Designing a minibinder against a bacterial anti-sigma factor antagonist

The target was a bacterial anti-sigma factor antagonist.

Target sequence: MALTVNIENKGKEAFITLAGQLDSAAAPSFRDAVDQVFAQPEKPEKLIIIMNDLEYMASAGLRCLVFAKQKAGATVPIVLSGVTEEVYETIEMTGFHHSVEIVENYASNA

Starting binder sequence: GFREFFRRIVDLSKRLRPEAAEELAAEYKRENGAEEVRRAGLRHRDEMVEAARSIKDEEGRLILVQIIIPILQ

Co-folded model of the target and the binder:
């Protein structure tokens, strides 16, 4: 139910894993994770946001995704992995899906 | 009206002026009321989404998307 946010670096790729409910109260936790990723000494070459267990995303969560892309700029692609249909529809409603790559299952090297 | 307001928001977004766009949106909301802005936004949703999709410069597009989200909720 409550949002959990985990950050992990794998080589030059940064991963943020979201699980639970990304409502207005939880949005700061996600924003903080984005800030942490981009405050690291070296920017990642790609940011992957794992959303398989993300049950719900309010508009405040969508604003955090947009914020993440604004921080990433043109040089850091963002991949959204495992987006549910309901969350995808929220993203698509404003056209934001054009600014990120959306995949069913992002495959890191085994 | 709303369409003229939105055209000004789009112009400011393309010119990479997020603070001016946010200020204009806040002023419009104060003058017209939150409920009316929401209703007008829903009435013009397809137009707003298409405007965002048509902006080729990502920085400008994201500024516009940040304004659209609270209007549509």
């Amino acid at each position: 139910m409550a949002l959990t946010v985990n950050i992990e670096n794998k080589g030059k790729e940064a991963f943020i894993t979201l699980a639970g409910q990304l409502d207005s109260a939880a949005a700061p936790s996600f924003r903080d994770a984005v800030d942490q990723v981009f405050a690291q000494p070296e920017k990642p070459e790609k940011l992957i946001i794992i959303m398989n267990d993300l049950e719900y995303m309010a508009s405040a969560g969508l604003r955090c995704l947009v914020f993440a892309k604004q921080k990433a700029g043109a040089t850091v692609p963002i991949v959204l992995s495992g987006v549910t249909e309901e969350v995808y529809e929220t993203i698509e409603m404003t056209g934001f899906h054009h600014s990120v790559e959306i995949v069913e299952n992002y495959a890191s090297n085994a | 009206g709303f369409r003229e307001f939105f055209r000004r928001i789009v112009d400011l977004s393309k010119r990479l002026r997020p603070e001016a766009a946010e200020e204009l949106a806040a002023e419009y909301k104060r003058e017209n009321g939150a409920e009316e802005v929401r209703r007008a936004g829903l009435r013009h949703r397809d137009e707003m989404v298409e405007a965002a999709r048509s902006i080729k410069d990502e920085e400008g597009r994201l500024i516009l998307v940040q304004i659209i989200i609270p209007i549509l909720q």

Every effect described here rests on how a structure prediction model judged the interface, so structures and outcomes alike were computed, not measured.

We began with p.Glu23Ala, in the binder's second helix, where the glutamate had no lasting contact with the target. The variant was about as likely to bind, by the model, and the starting design was kept. Alanine made no contact either, which probably explains the indifference.

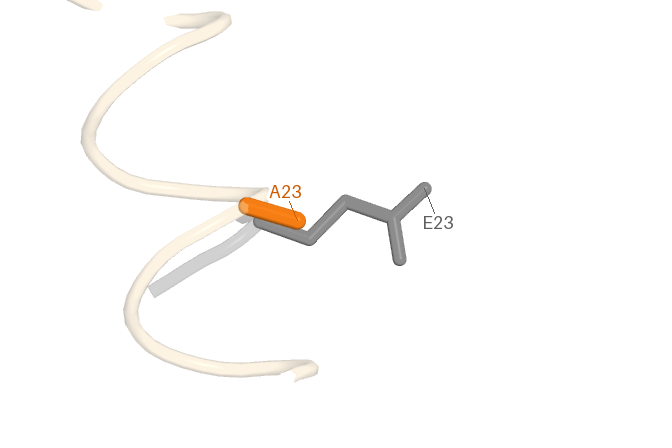
The site of p.Glu23Ala, with no target residue near enough to draw; close-ups show the old side chain in gray, the new in orange and target residues in blue. Throughout, dashed lines are the polar contacts of just the one model drawn; some don't hold up in repeat predictions, and the text doesn't count them.

Next came p.Arg61Gln + p.Ile69Tyr, in the fourth helix. Arg61 had grazed the target's Ser99, while Ile69 lay against its Ser59, Leu62, Arg63 and Thr94. Predicted binding was far weaker, and we dropped the pair. The model could not place this binder reliably. Tyrosine may have been too bulky for the isoleucine's niche, though either mutation could have been responsible.

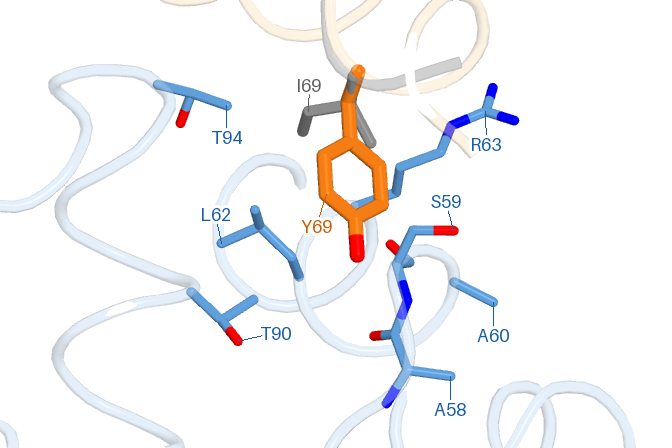
The p.Ile69Tyr mutation, laid onto the earlier design's pose, near target Ser59, Leu62, Arg63 and Thr94.

In p.Glu35Ala + p.Ala40Met + p.Pro70Asp, two third-helix residues and one in the fourth changed, none previously in steady contact with the target. This variant was predicted to bind more tightly and became the best design so far. Ala35 and Met40 stayed out of the interface, but Asp70 formed a salt bridge with the target's Arg63, and binder Arg45 gained a hydrogen bond to the backbone of target Met93. The charge pairing plausibly helped, as might removing a proline from a helix, but the contributions were not separated.

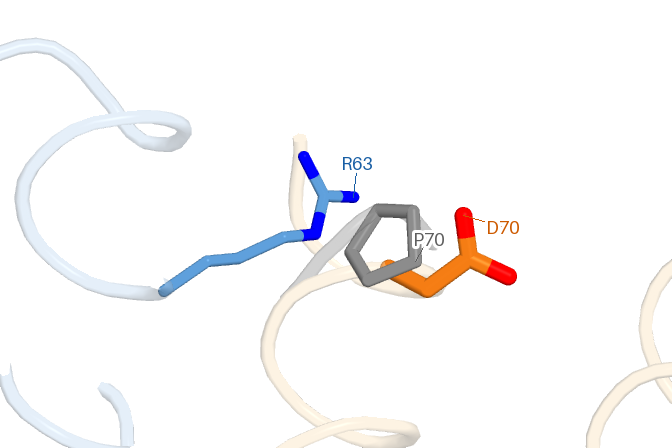
The p.Pro70Asp mutation beside target Arg63.

We then tried p.Arg61Phe + p.Ile63Leu + p.Ile68His, all in the fourth helix. Arg61 and Ile63 had brushed the target's Ser99 and Gln70, respectively, and Ile68 rested on its Thr94. By the model, the result was much less likely to bind, so it was discarded. Phe61 only skimmed the target, Leu63 had no steady contact, and His68 stayed against Thr94, hydrogen bonding to its backbone. The bond from binder Arg45 to target Met93 disappeared. A polar ring may have been a poor substitute for isoleucine, but the blame could not be assigned.

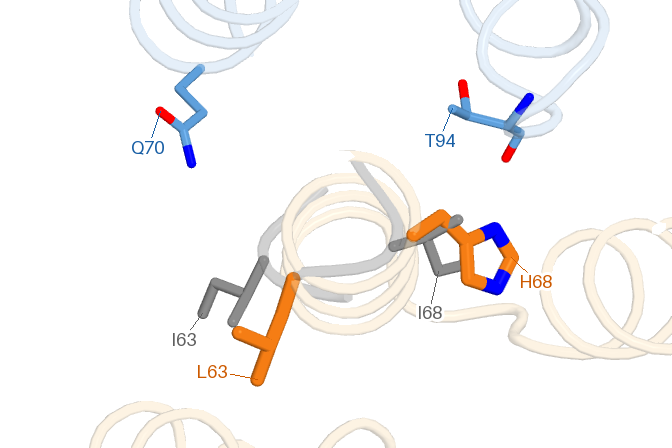
The p.Ile68His and p.Ile63Leu mutations with target Thr94 and Gln70.

The mutation p.Gly1Ser altered the binder's amino terminus, which had no stable contact with the target. Predicted binding hardly moved, and we kept the glycine. Serine also stayed clear, as one might expect at a loose chain end, although some hydrogen bonds shifted elsewhere.

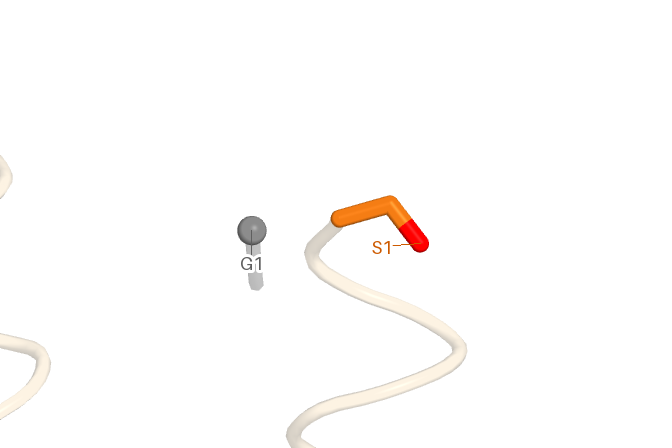
The site of p.Gly1Ser, with no target residue close enough to show.

With p.Leu62Asn we changed a fourth-helix leucine nestled among the target's Val66, Lys69, Gln70 and Phe96. The variant was predicted to bind more weakly and was set aside. Asparagine hydrogen bonded to the backbone of Val66 and still touched Lys69, but no longer lay against Gln70 or Phe96. A hydrogen bond apparently could not repay the lost nonpolar contact.

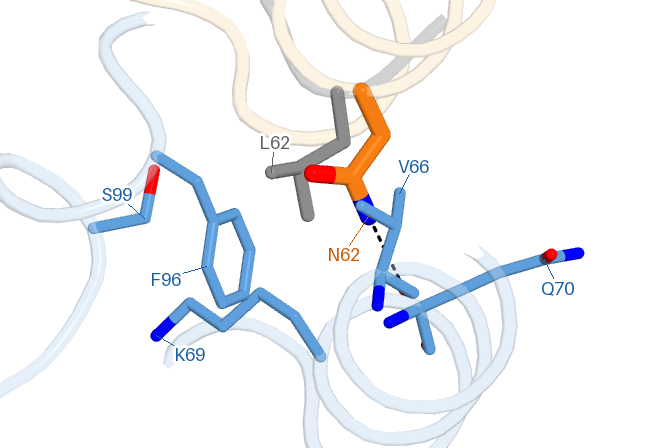
The p.Leu62Asn mutation among target Val66, Lys69, Gln70 and Phe96.

Then came p.Ile68Val, trimming one carbon from the side chain that rested on target Thr94. This made the binder less likely to bind, by the model, and isoleucine stayed. Valine still reached Thr94, but binder Val65 lost touch with target Val66, and binder Arg45 and Gln66 lost hydrogen bonds to the target's backbone. The extra carbon may have helped seat the whole helix.

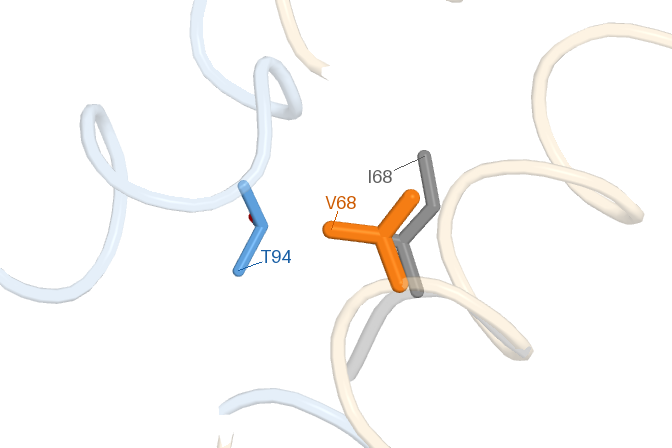
The p.Ile68Val mutation next to target Thr94.

In p.Ile69Trp, we replaced the isoleucine lodged between the target's Leu62, Arg63 and Thr94. The model predicted much weaker binding, and the mutation was rejected. No dependable arrangement of the complex emerged. As with the tyrosine variant, a large aromatic ring probably did not fit, and this time no other mutation was involved.

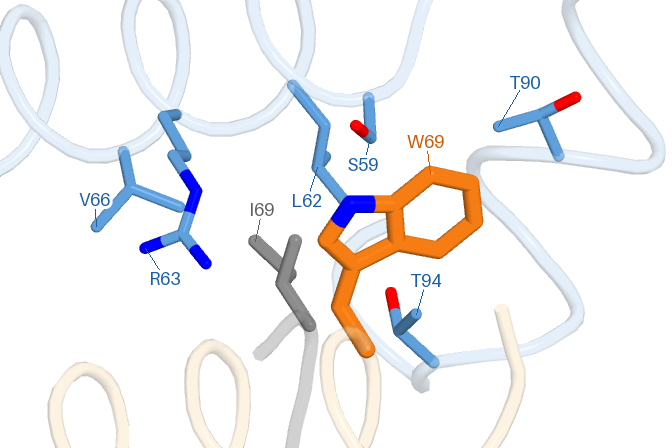
The p.Ile69Trp mutation with target Ser59, Leu62, Arg63, Val66, Thr90 and Thr94.

We turned to the third helix with p.Val49Phe + p.Arg53His. Val49 had sat against the target's Thr94 and Gly95, and Arg53 along its His98. The pair was far less likely to bind, by the model, and went no further. The binder's position was too uncertain to read contacts from. Phenylalanine may have crowded the target's backbone, or histidine may have lacked arginine's reach.

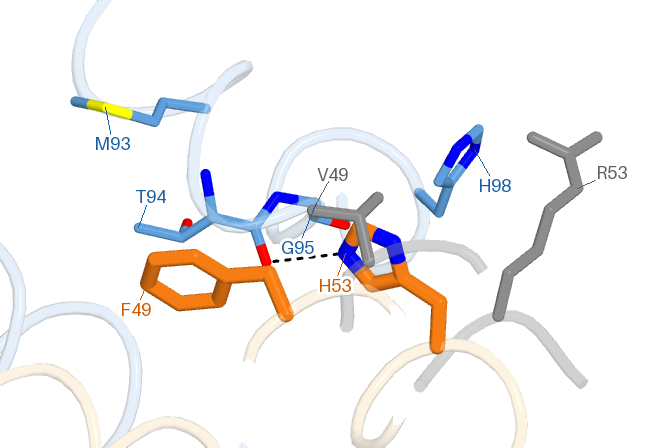
The p.Val49Phe and p.Arg53His mutations near target Met93, Thr94, Gly95 and His98.

The variant p.Leu42Arg + p.Leu62Ile changed a third-helix leucine that just reached target Met93, along with the leucine beside target Val66 and Phe96. It was predicted to bind far more weakly, so both leucines were retained. Arg42 found no steady partner, and Ile62 kept the target's Lys69, Gln70 and Phe96 but lost Val66. Branching close to the backbone may have been the wrong shape here, although the arginine could also have done harm.

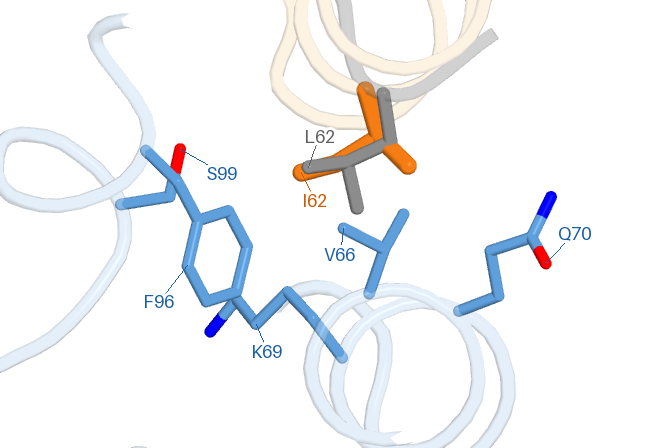
The p.Leu62Ile mutation among target Val66, Lys69, Gln70 and Phe96.

With p.Ile69Ala, the side chain facing the target's Leu62, Arg63 and Thr94 shrank to a methyl group. Binding was predicted to be much weaker, and we left this variant behind. Alanine made only glancing contact with those residues and target Ser59. Taken with the aromatic variants, this suggested a niche that needed filling but had little room to spare.

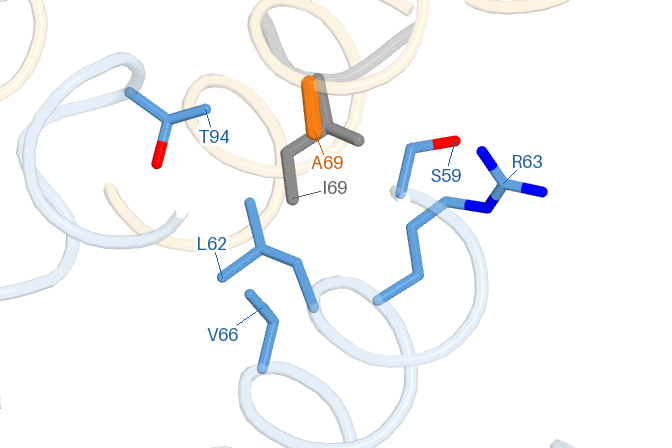
The p.Ile69Ala mutation with target Ser59, Leu62, Arg63, Val66 and Thr94.

Next was p.Ala52Val + p.Gln66Lys. Ala52, in the third helix, had no steady contact. Gln66, in the fourth, leaned on target Val66 and hydrogen bonded to target Gln70 and the backbone of target Arg63. The model found this variant more likely to bind, and it became the best design so far. Val52 now met the target's Gly95, while Lys66 kept the Val66 contact without those hydrogen bonds. Binder Glu58 traded a salt bridge with target Lys69 for a hydrogen bond to target Ser99. Covering the exposed backbone at Gly95 may have helped, but neither mutation was tested alone.

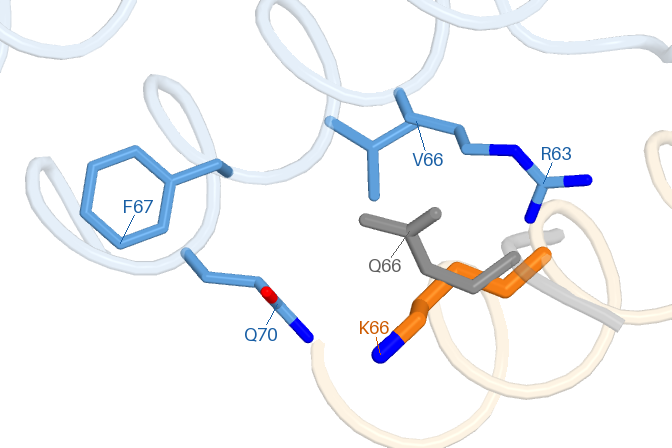
The p.Gln66Lys mutation near target Arg63, Val66, Phe67 and Gln70.

We followed with p.Glu58Asp, shortening that fourth-helix glutamate, which lay along target Lys69 and bonded to target Ser99. Predicted binding was essentially unchanged, and glutamate was kept. Aspartate gave up Ser99 and formed a salt bridge with Lys69, so one polar interaction seemed to stand in for another.

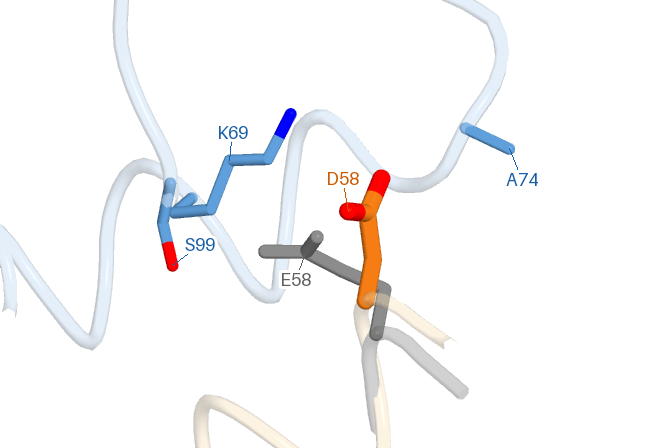
The p.Glu58Asp mutation with target Lys69, Ala74 and Ser99.

The mutation p.Ser54Arg replaced a third-helix serine that had no lasting target contact. The variant was predicted to bind more tightly, and we carried it forward as the best design so far. Arginine made no steady contact either, so the interface did not explain the gain. Its greater tendency to form a helix was one possibility.

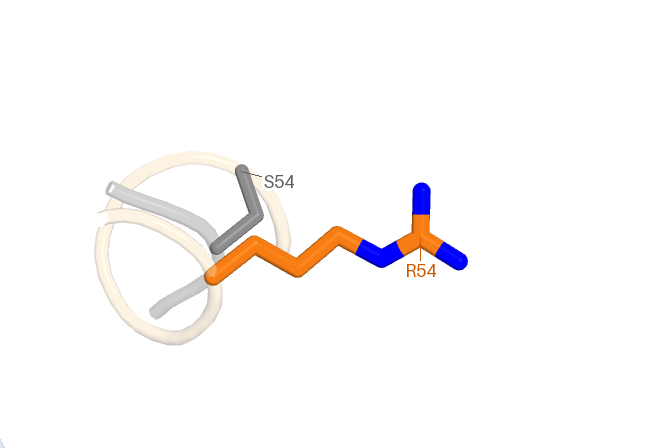
The site of p.Ser54Arg, with no target residue within drawing range.

In p.Leu62Met + p.Leu72Gln, both in the fourth helix, the first leucine had touched the target's Val66, Lys69, Gln70 and Phe96, and the second its Met93. By the model, the variant was about equally likely to bind, and it was not adopted. Met62 preserved all of the leucine's contacts, and Gln72 stayed against Met93 while hydrogen bonding to its backbone. Flexible methionine seemed able to fill the leucine's space, though opposing effects of the two mutations could have cancelled.

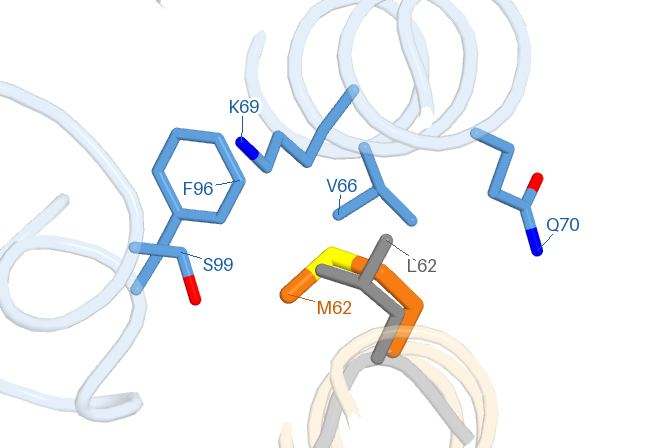
The p.Leu62Met mutation among target Val66, Lys69, Gln70 and Phe96.

With p.Leu62Ala, we removed most of that same side chain beside target Val66 and Phe96. Predicted binding weakened sharply, and leucine remained. Alanine reached only target Gln70, leaving Val66, Lys69 and Phe96 behind. Along with the other substitutions here, this suggested that the site needed nonpolar bulk of a suitable shape.

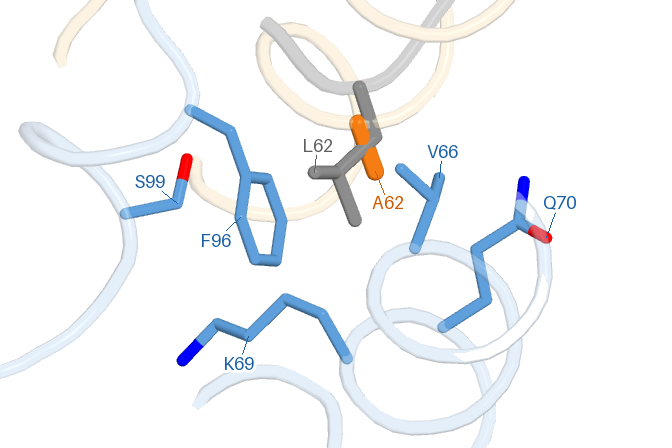
The p.Leu62Ala mutation among target Val66, Lys69, Gln70 and Phe96.

We also tried p.Arg53Asn + p.Asp70Tyr, changing the arginine alongside target His98 and the aspartate paired with target Arg63. This variant was much less likely to bind, by the model, and was dropped. Asn53 still touched His98, but Tyr70 had no steady contact. Losing the salt bridge was the likelier cause, although the shorter side chain at binder position 53 may have contributed.

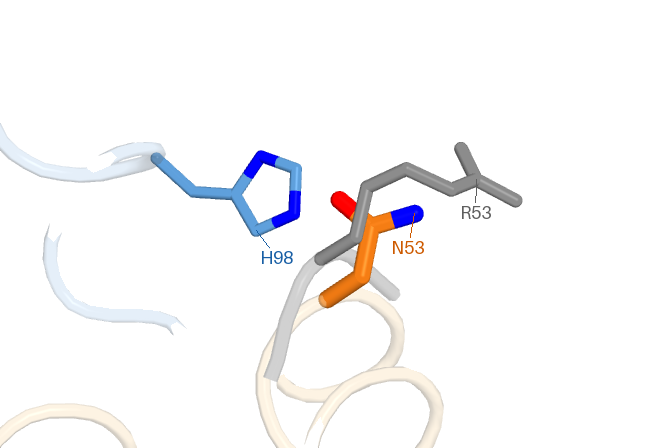
The p.Arg53Asn mutation next to target His98.

The best design overall carried p.Glu35Ala + p.Ala40Met + p.Ala52Val + p.Ser54Arg + p.Gln66Lys + p.Pro70Asp. It was predicted to bind far more tightly than the starting design, and the model was confident of its interface.

Final binder sequence: GFREFFRRIVDLSKRLRPEAAEELAAEYKRENGAAEVRRMGLRHRDEMVEAVRRIKDEEGRLILVKIIIDILQ

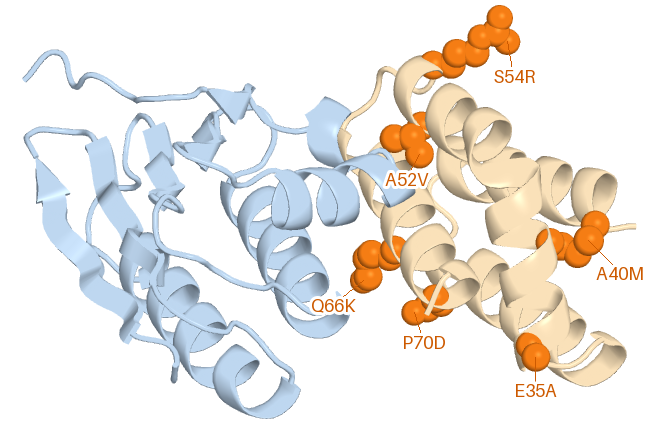
The whole final complex, with the target in pale blue, the binder in pale orange and side chains differing from the start as orange spheres.

So what did this target want? The predictions favored well-fitted aliphatic side chains on the binder's fourth helix. Position 62 needed leucine, or perhaps methionine, against the target's Val66, Lys69, Gln70 and Phe96. Position 69 needed the intermediate size of isoleucine between the target's Leu62, Arg63 and Thr94, and position 68 preferred isoleucine to valine against Thr94.

Around that core, the favored design placed binder Asp70 opposite target Arg63, valines at 49 and 52 over target Gly95, and Arg53 along target His98, though these positions were only changed in combinations. Either acidic residue served at binder position 58, near target Lys69, and arginine was favored at 54 despite making no steady contact.

The predictions argued against alanine or large aromatic rings at binder position 69, against alanine or asparagine at 62, and, less certainly, against isoleucine at 62, histidine at 68, phenylalanine at 49 and giving up the acid at 70. In these models, a new hydrogen bond did not make up for a poorer nonpolar fit.